Engineer: The target is a cyclic nucleotide-binding domain-containing protein from Gammaproteobacteria.

Target sequence: NIIKTKKPIQKVQTLFKAGHELKSLYAILSGTIKSYTITEQGDEQITGFHLAGDLVGFDAIGTGLHPSFAQALETSMVCEIPFETLDDLSGKMPNMRKQ

Starting nanobody binder, numbered sequentially: QVQLVESGGGSVQAGGSLRLSCAASGYTGKLLATAWFRQAPGKGDERVAVINSGTGYTNYADSVKGRFTISQDNAKNTVYLQMNSLKPEDTALYYCASLYFVGSGWAELNWGQGTQVTVSS

Folding the sequences together gives this model.
Amino acid sequence: NIIKTKKPIQKVQTLFKAGHELKSLYAILSGTIKSYTITEQGDEQITGFHLAGDLVGFDAIGTGLHPSFAQALETSMVCEIPFETLDDLSGKMPNMRKQ
Amino acid sequence: QVQLVESGGGSVQAGGSLRLSCAASGYTGKLLATAWFRQAPGKGDERVAVINSGTGYTNYADSVKGRFTISQDNAKNTVYLQMNSLKPEDTALYYCASLYFVGSGWAELNWGQGTQVTVSS
């Protein structure tokens, strides 16, 4: 199954914010995404820089909530992958997987 | 197109161990993530383990936490599920699904056919 949902993200726009519900994962097609948390003192703590070919948002799978922010550092393009597509336990593939 | 083939299933007594492999072949873009699922008789599918191929982040279902370990060998295009301290309740068809980045704004989700694991007392 091919997922064809492309989304442009402008500089300083966020893909997701800390504490918000996991809805999608994002595969980066171009550009640069910074991930970070904010400390109790209000300081940004960078947790990663993500480039083309990286998948972001995955760290929310265990809790269902994003632990970090993800923000574009430049105009970027991402492939949005709805999490229900990855979490579908009913199987959307042909019956051969389920017999 | 990517083809996923599971192996390593079989019969084992309770308390035993097995290591499952999910090997990819054919055209493979960049691997983004892999999940292992299982389907026990009369039950729906359960996602037992996931791994982010870039970061190494993993997550496990509560039912297998502490007993199963997902890992990857990118040089071999293979993802593993190490299953220790197996219980009869772990009896199921185990199958993998992998998400690949195929370029030009597309991701591809592929499923394997599965490998049977049977745990007896």

Analyst: All structures and binding effects here are computed predictions, not laboratory measurements.

Engineer: Is the L32V+W106I variant worse at binding the target than the starting design?

Analyst: Yes, it is predicted to be far worse. In the starting binder, Leu32 of CDR1 rests against the target's Leu55, and Trp106 of CDR3 covers its Ile2, Lys4 and Lys6. Both replacements are smaller and beta-branched, so they may reach less of that surface. The variant has no reliable pose, and neither substitution can be singled out.

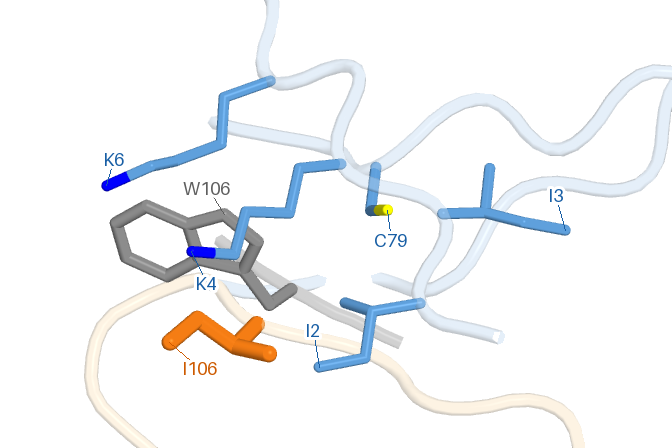
W106I beside target Ile2, Lys4 and Lys6, with the old side chain gray, the new one orange and target residues blue. Throughout, dashed lines are the polar contacts of just the one model drawn; the text counts only contacts that most of the models share.

Engineer: Can you help me understand how Y57H+L99R affects recognition of the target?

Analyst: Predicted recognition suffers greatly, with no dependable placement of the binder. Its Tyr57, in CDR2, lies against target Phe58 and Asp59, while Leu99, in CDR3, grazes target Ile3, Ile81 and Leu86. A charged arginine plausibly suits that greasy patch poorly, though the histidine may contribute.

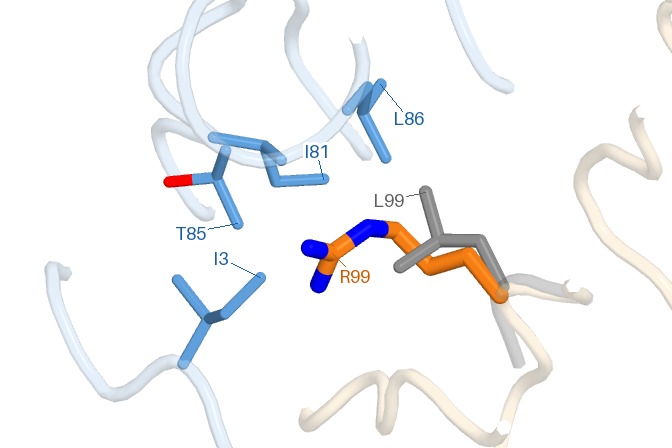
L99R, overlaid on the earlier pose, near target Ile3, Ile81 and Leu86.

Engineer: Does F101M+G105E impair binding?

Analyst: No, it improves predicted binding, and the pair enters the running best. Both sit in CDR3. Flexible Met101 keeps the phenylalanine's contacts with target Ala27 and Leu29 and adds Gly53. Where Gly105 only skims the surface, Glu105 forms a salt bridge with target Lys6. The binder's Leu99 also gains contact with target Leu55. Closer fit and charge pairing could both help.

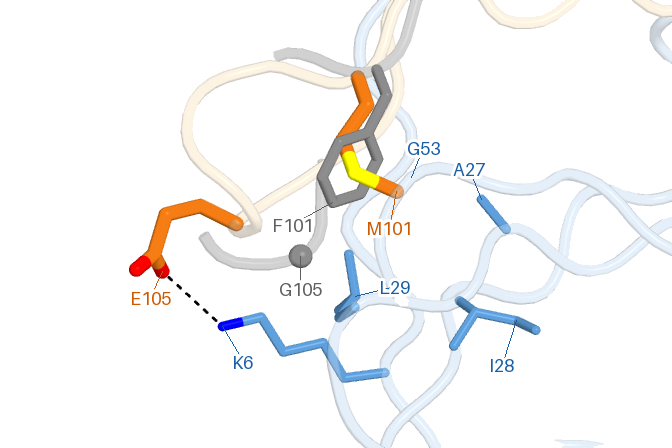
F101M+G105E with target Lys6, Ala27, Leu29 and Gly53.

Engineer: How would you characterise the impact of S104K+L109M on the bound state?

Analyst: The modelled bound state is strongly destabilised. In CDR3, Lys104 brushes target Leu29, as the serine does, and also Ala52. Met109 retains the leucine's backbone hydrogen bond to target Asn1 and its contact with Leu86. Such similar contacts do not explain the loss.

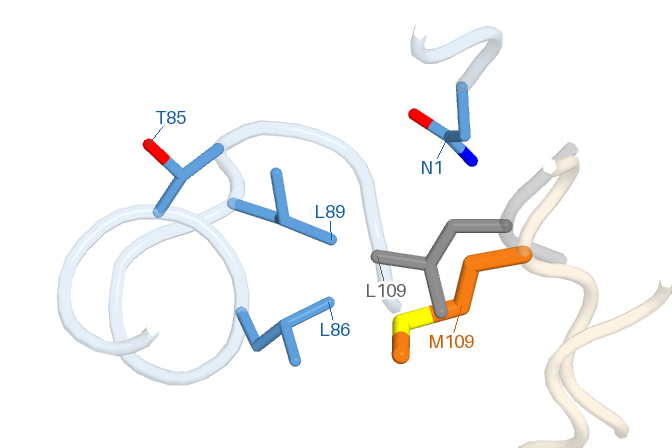
L109M among target Asn1, Thr85, Leu86 and Leu89.

Engineer: Is the L109N variant a worse binder than the running best?

Analyst: Yes, far worse in the prediction, and no convincing pose emerges. Asparagine could in principle keep the backbone bond to target Asn1, but it puts a polar amide where leucine meets target Leu86. I infer that the side chain's hydrophobic fit matters here.

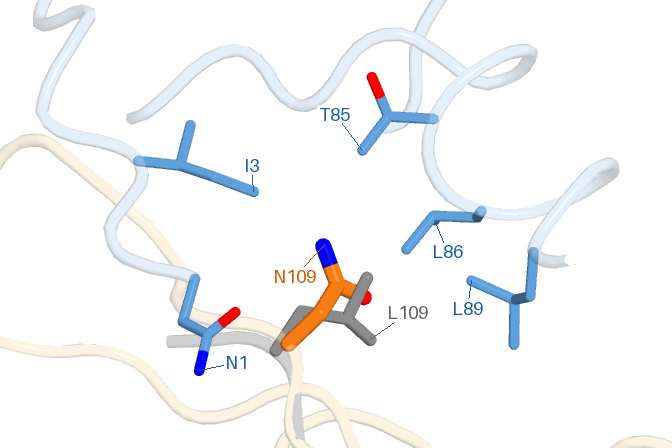
L109N, overlaid on the earlier pose, near target Asn1, Leu86 and Leu89.

Engineer: What does L32A do to recognition?

Analyst: Recognition is expected to suffer badly. Unlike leucine, Ala32 hardly reaches target Leu55 and only skims Gly53. The binder's Lys30 loses its hydrogen bond to the backbone of that glycine, while its Ala107 and Trp111 lose target Ile81 and Met93 respectively. Leu32 seems to help seat the wider interface.

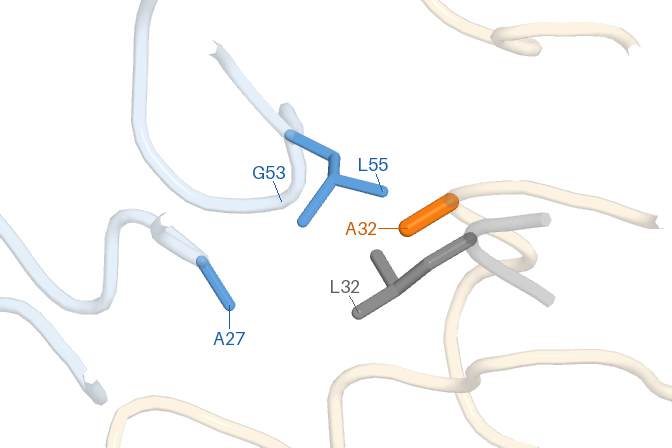
L32A facing target Ala27, Gly53 and Leu55.

Engineer: Does A97M+W106L impair binding?

Analyst: Yes, predicted binding is impaired. At the base of CDR3, Ala97 has no consistent partner, and methionine adds only a glancing touch on target Leu86. Leu106 keeps target Ile2 but loses the tryptophan's contact with Lys4. A broad ring may cover a lysine's long chain better, although the paired substitutions leave the cause open.

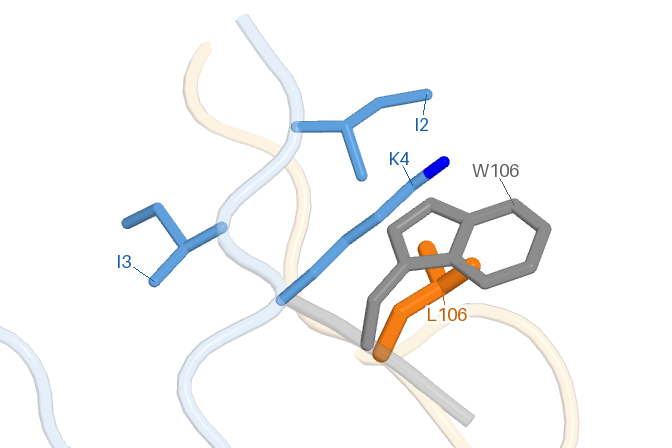
W106L beside target Ile2, Ile3 and Lys4.

Engineer: How does L32F affect the bound state?

Analyst: It is predicted to be greatly destabilised. Phe32 keeps target Leu55 and adds Ala27, Gly53 and Asp54. However, the binder's Met101 loses that same Ala27 and Gly53, and its Val50 loses target Ile61. The ring appears to displace a neighbour, so more contact at one position need not mean a better interface.

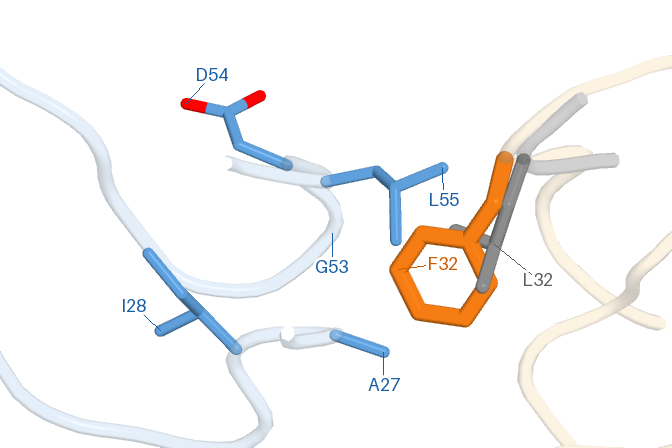
L32F against target Ala27, Gly53, Asp54 and Leu55.

Engineer: Is the K30A+L99T variant worse at binding than the running best?

Analyst: Yes, it is computed to be much worse, and its placement is uncertain. Alanine in CDR1 cannot supply Lys30's hydrogen bond to the backbone of target Gly53. Threonine is shorter and more polar than Leu99, which nestles against target Leu55 and Ile81. Either loss could be responsible.

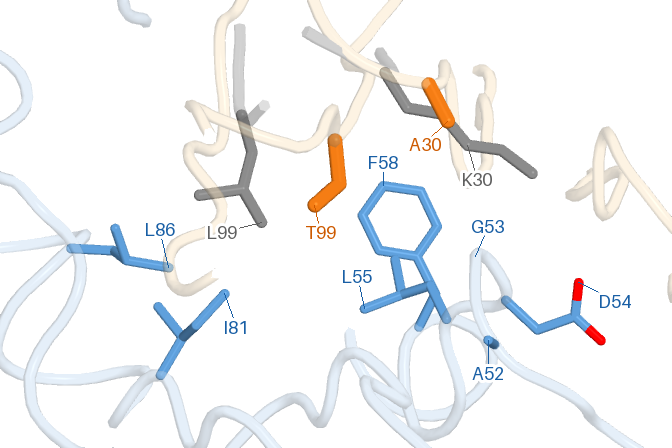
K30A+L99T with target Gly53, Asp54, Leu55 and Ile81.

Engineer: Can you explain the effect of L99A on recognition?

Analyst: Predicted recognition suffers severely, again without a trustworthy pose. This step isolates position 99. Alanine is nonpolar but probably too short to fill the space by target Leu55 and Ile81, which suggests that leucine's size matters as well as its hydrophobicity.

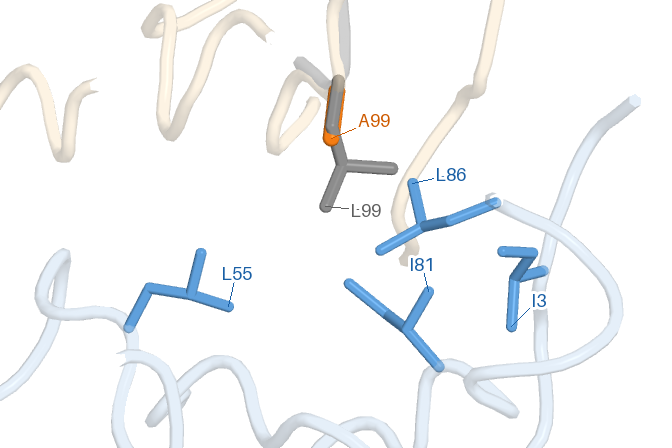
L99A near target Ile3, Leu55, Ile81 and Leu86.

Engineer: Does Y57S+W106Y impair binding?

Analyst: No, modelled binding improves, and both substitutions join the running best. Ser57 keeps target Phe58 but gives up Asp59. Tyr106 stays aromatic and keeps target Ile2, though not Lys4. Elsewhere, the binder's Ala33 loses target Phe58, its Leu99 loses target Leu55, and its Asn52 loses a hydrogen bond to that leucine's backbone. These losses do not account for the gain, and they weaken the idea that reaching Lys4 is decisive.

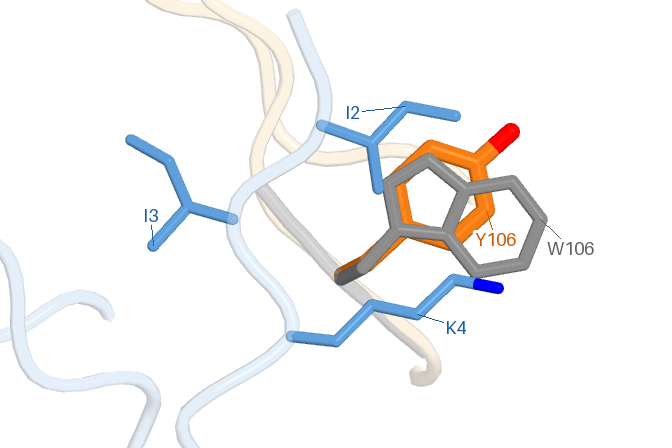
W106Y alongside target Ile2, Ile3 and Lys4.

Engineer: How would you describe the impact of A107V on the bound state?

Analyst: The predicted bound state is stabilised, so Val107 is carried forward. This CDR3 residue retains alanine's backbone hydrogen bond with target Ile3 and its contact with Ile81, and now reaches Cys79. Valine favors extended backbones and probably fills this hydrophobic recess better. Meanwhile, the binder's Leu99 shifts from target Ile81 to Leu86, and its Tyr95 loses target Leu89.

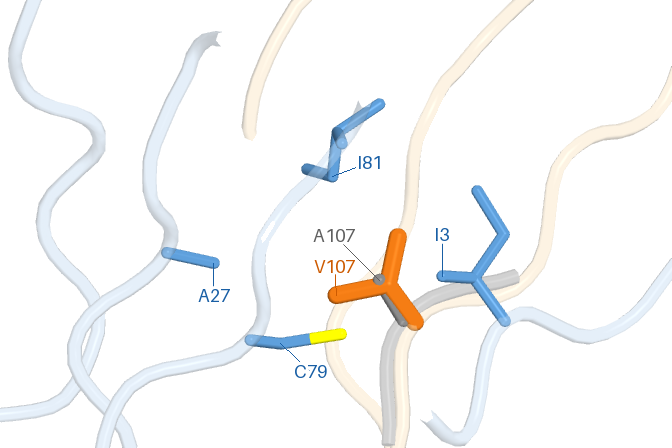
A107V among target Ile3, Cys79 and Ile81.

Engineer: Is the L32N variant worse at binding than the running best?

Analyst: Yes, it is expected to be far worse. Asn32 still meets target Leu55 and adds a hydrogen bond to the Gly53 backbone. The binder's Lys30 gains a salt bridge with target Asp54, and contact with target Leu89 passes from its Phe37 to its Leu109. The new polar bonds may not repay the cost of taking an amide out of water and losing leucine's fit.

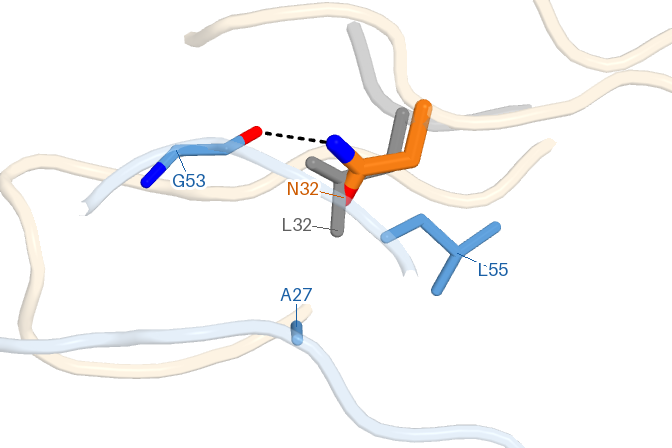
L32N beside target Ala27, Gly53 and Leu55.

Engineer: Could you walk me through the effect of N52Y on recognition?

Analyst: Recognition suffers heavily in the prediction. In the running best, Asn52 of CDR2 touches target Phe58 and is again hydrogen-bonded to the Leu55 backbone. Tyrosine forfeits that bond and spreads over target Leu55, Phe58 and Ile61, while the binder's Val50 loses the latter two. Framework contacts move too, with Phe37 trading target Leu89 for Ser90. The ring probably crowds this patch and shifts the binder.

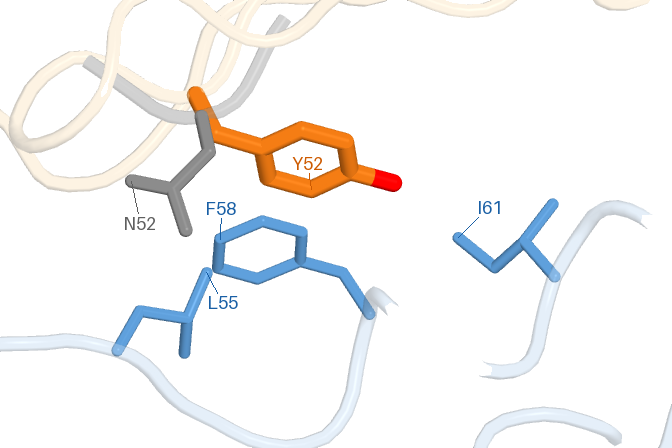
N52Y against target Leu55, Phe58 and Ile61.

Engineer: Does L99Y+E105P impair binding?

Analyst: Yes, predicted binding is severely impaired, and no credible pose results. Tyrosine may be too bulky where Leu99 meets target Leu86. Glu105 only grazes target Lys6 and Leu29 in the running best, but proline removes its charge and constrains the CDR3 backbone. Their effects cannot be separated.

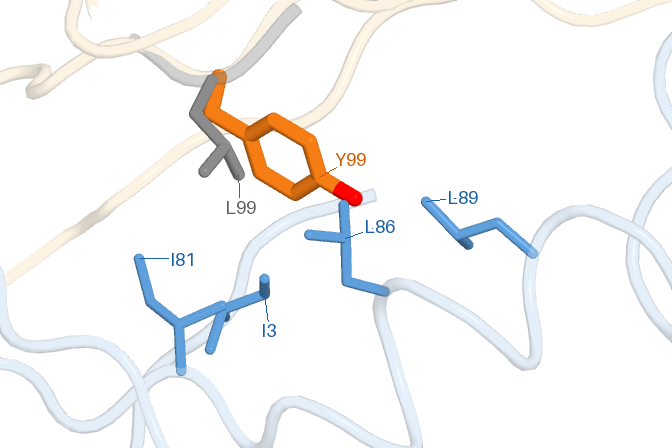
L99Y near target Ile3, Ile81, Leu86 and Leu89.

Engineer: What is the impact of I51V+L99P on the bound state?

Analyst: The computed bound state is greatly destabilised. Position 51 in CDR2 only skims target Phe58 with either residue, and Pro99 still contacts target Leu86. The binder's Val50 loses target Ile61, while its Lys30 and Glu108 gain target Asp54 and Ile2 respectively. These contacts explain little; proline may strain CDR3, but it is not isolated here.

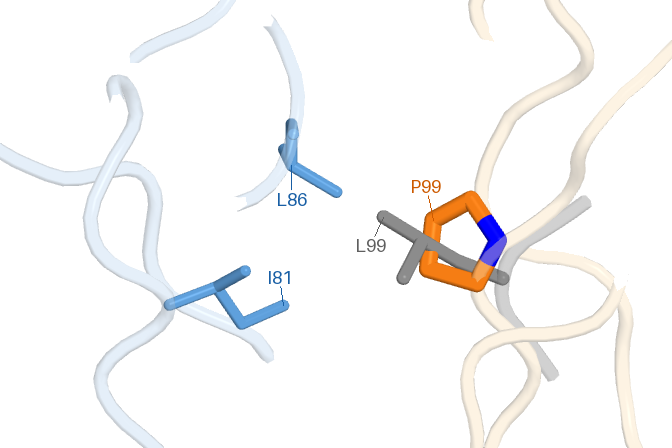
L99P next to target Ile81 and Leu86.

Engineer: Is the S104I variant worse at binding than the running best?

Analyst: No, it is predicted to be about equivalent, and Ser104 stays. Serine lightly touches target Lys6 and Leu29. Isoleucine makes firmer hydrophobic contact with Leu29, but the binder's Met101 loses target Ala27, so the changes may cancel.

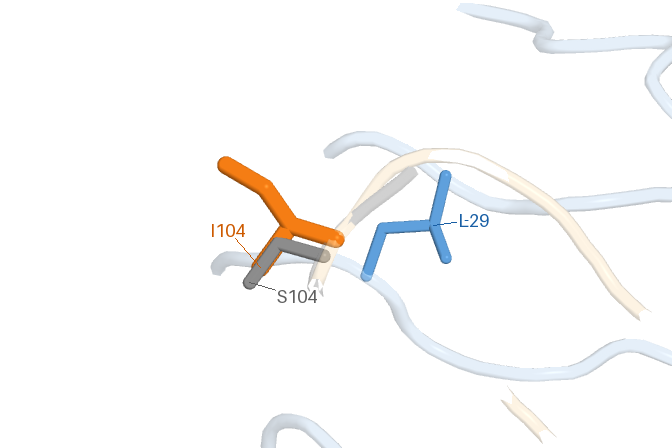
S104I beside target Leu29.

Engineer: How does I51Y+Y106S affect recognition?

Analyst: Modelled recognition suffers. Tyr51 remains marginal to target Phe58, like the isoleucine. Tyr106 lies across target Ile2 and Lys4 in the running best, whereas serine merely brushes them, and the binder's framework Asp45 loses target Ser90. Losing the ring is a plausible cause, though Tyr51 could also disturb the nanobody itself.

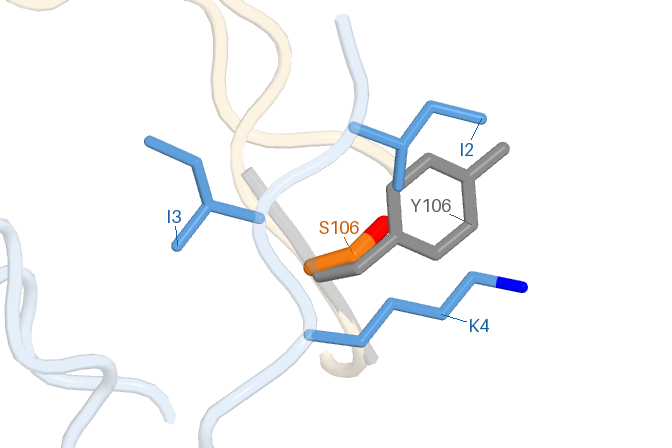
Y106S near target Ile2, Ile3 and Lys4.

Engineer: Does V50I impair binding?

Analyst: No, it improves predicted binding and enters the running best. Ile50, in CDR2, meets target Phe58 and Ile61 just as valine does, and its extra carbon may make the fit snugger. Contact with target Leu86 passes from the binder's Leu109 to its Phe37, and its Met101 loses target Ala27.

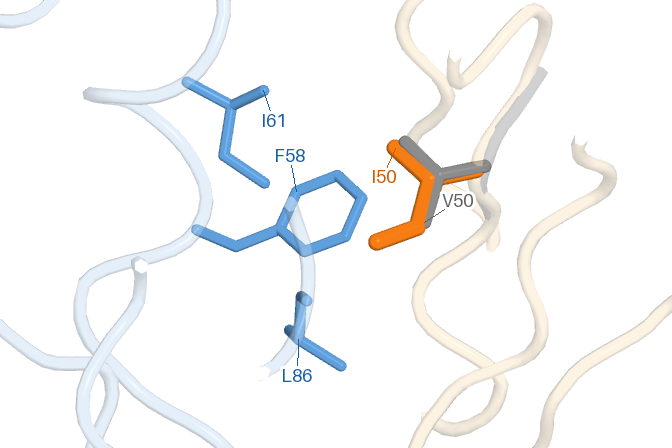
V50I with target Phe58, Ile61 and Leu86.

Engineer: Which design is best overall?

Analyst: The one carrying V50I+Y57S+F101M+G105E+W106Y+A107V. It is predicted to bind far better than the starting design, with a confidently modelled interface.

Its sequence is: QVQLVESGGGSVQAGGSLRLSCAASGYTGKLLATAWFRQAPGKGDERVAIINSGTGSTNYADSVKGRFTISQDNAKNTVYLQMNSLKPEDTALYYCASLYMVGSEYVELNWGQGTQVTVSS

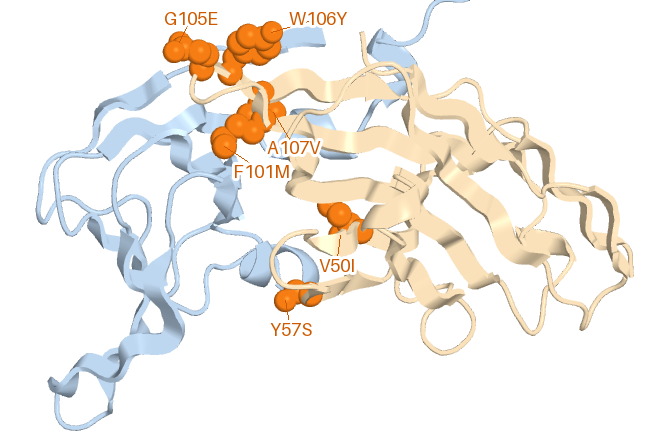
The final complex, with the target pale blue, the binder pale orange and side chains that differ from the start as orange spheres.

Engineer: What does this target want from a binder?

Analyst: The predictions favor well-fitted aliphatic side chains on its hydrophobic patches: the binder's Leu32 against target Leu55, Ile50 against Phe58 and Ile61, Leu99 against Ile81 and Leu86, and Val107 against Ile3, Cys79 and Ile81. Binder positions 107 and 109 bond through their backbones to target Ile3 and Asn1, with leucine preferred at 109. Compact Asn52 bonds to the target's Leu55 backbone.

The favored combination also has an aromatic residue at 106 over target Ile2 and Lys4, Met101 by target Leu29, Glu105 paired with target Lys6, and Ser57 by target Phe58, though each arrives with another substitution. In the framework, Phe37, Tyr95 and Trp111 cover the target surface around Leu89 and Met93, and Arg47 pairs with target Asp87.

The predictions argue against shrinking Leu32 or Leu99, putting polar amides at 32 or 109, and forcing rings into 32 or 52. They favor modest hydrophobic growth at 50 and 107, where a slightly larger side chain appears to fit.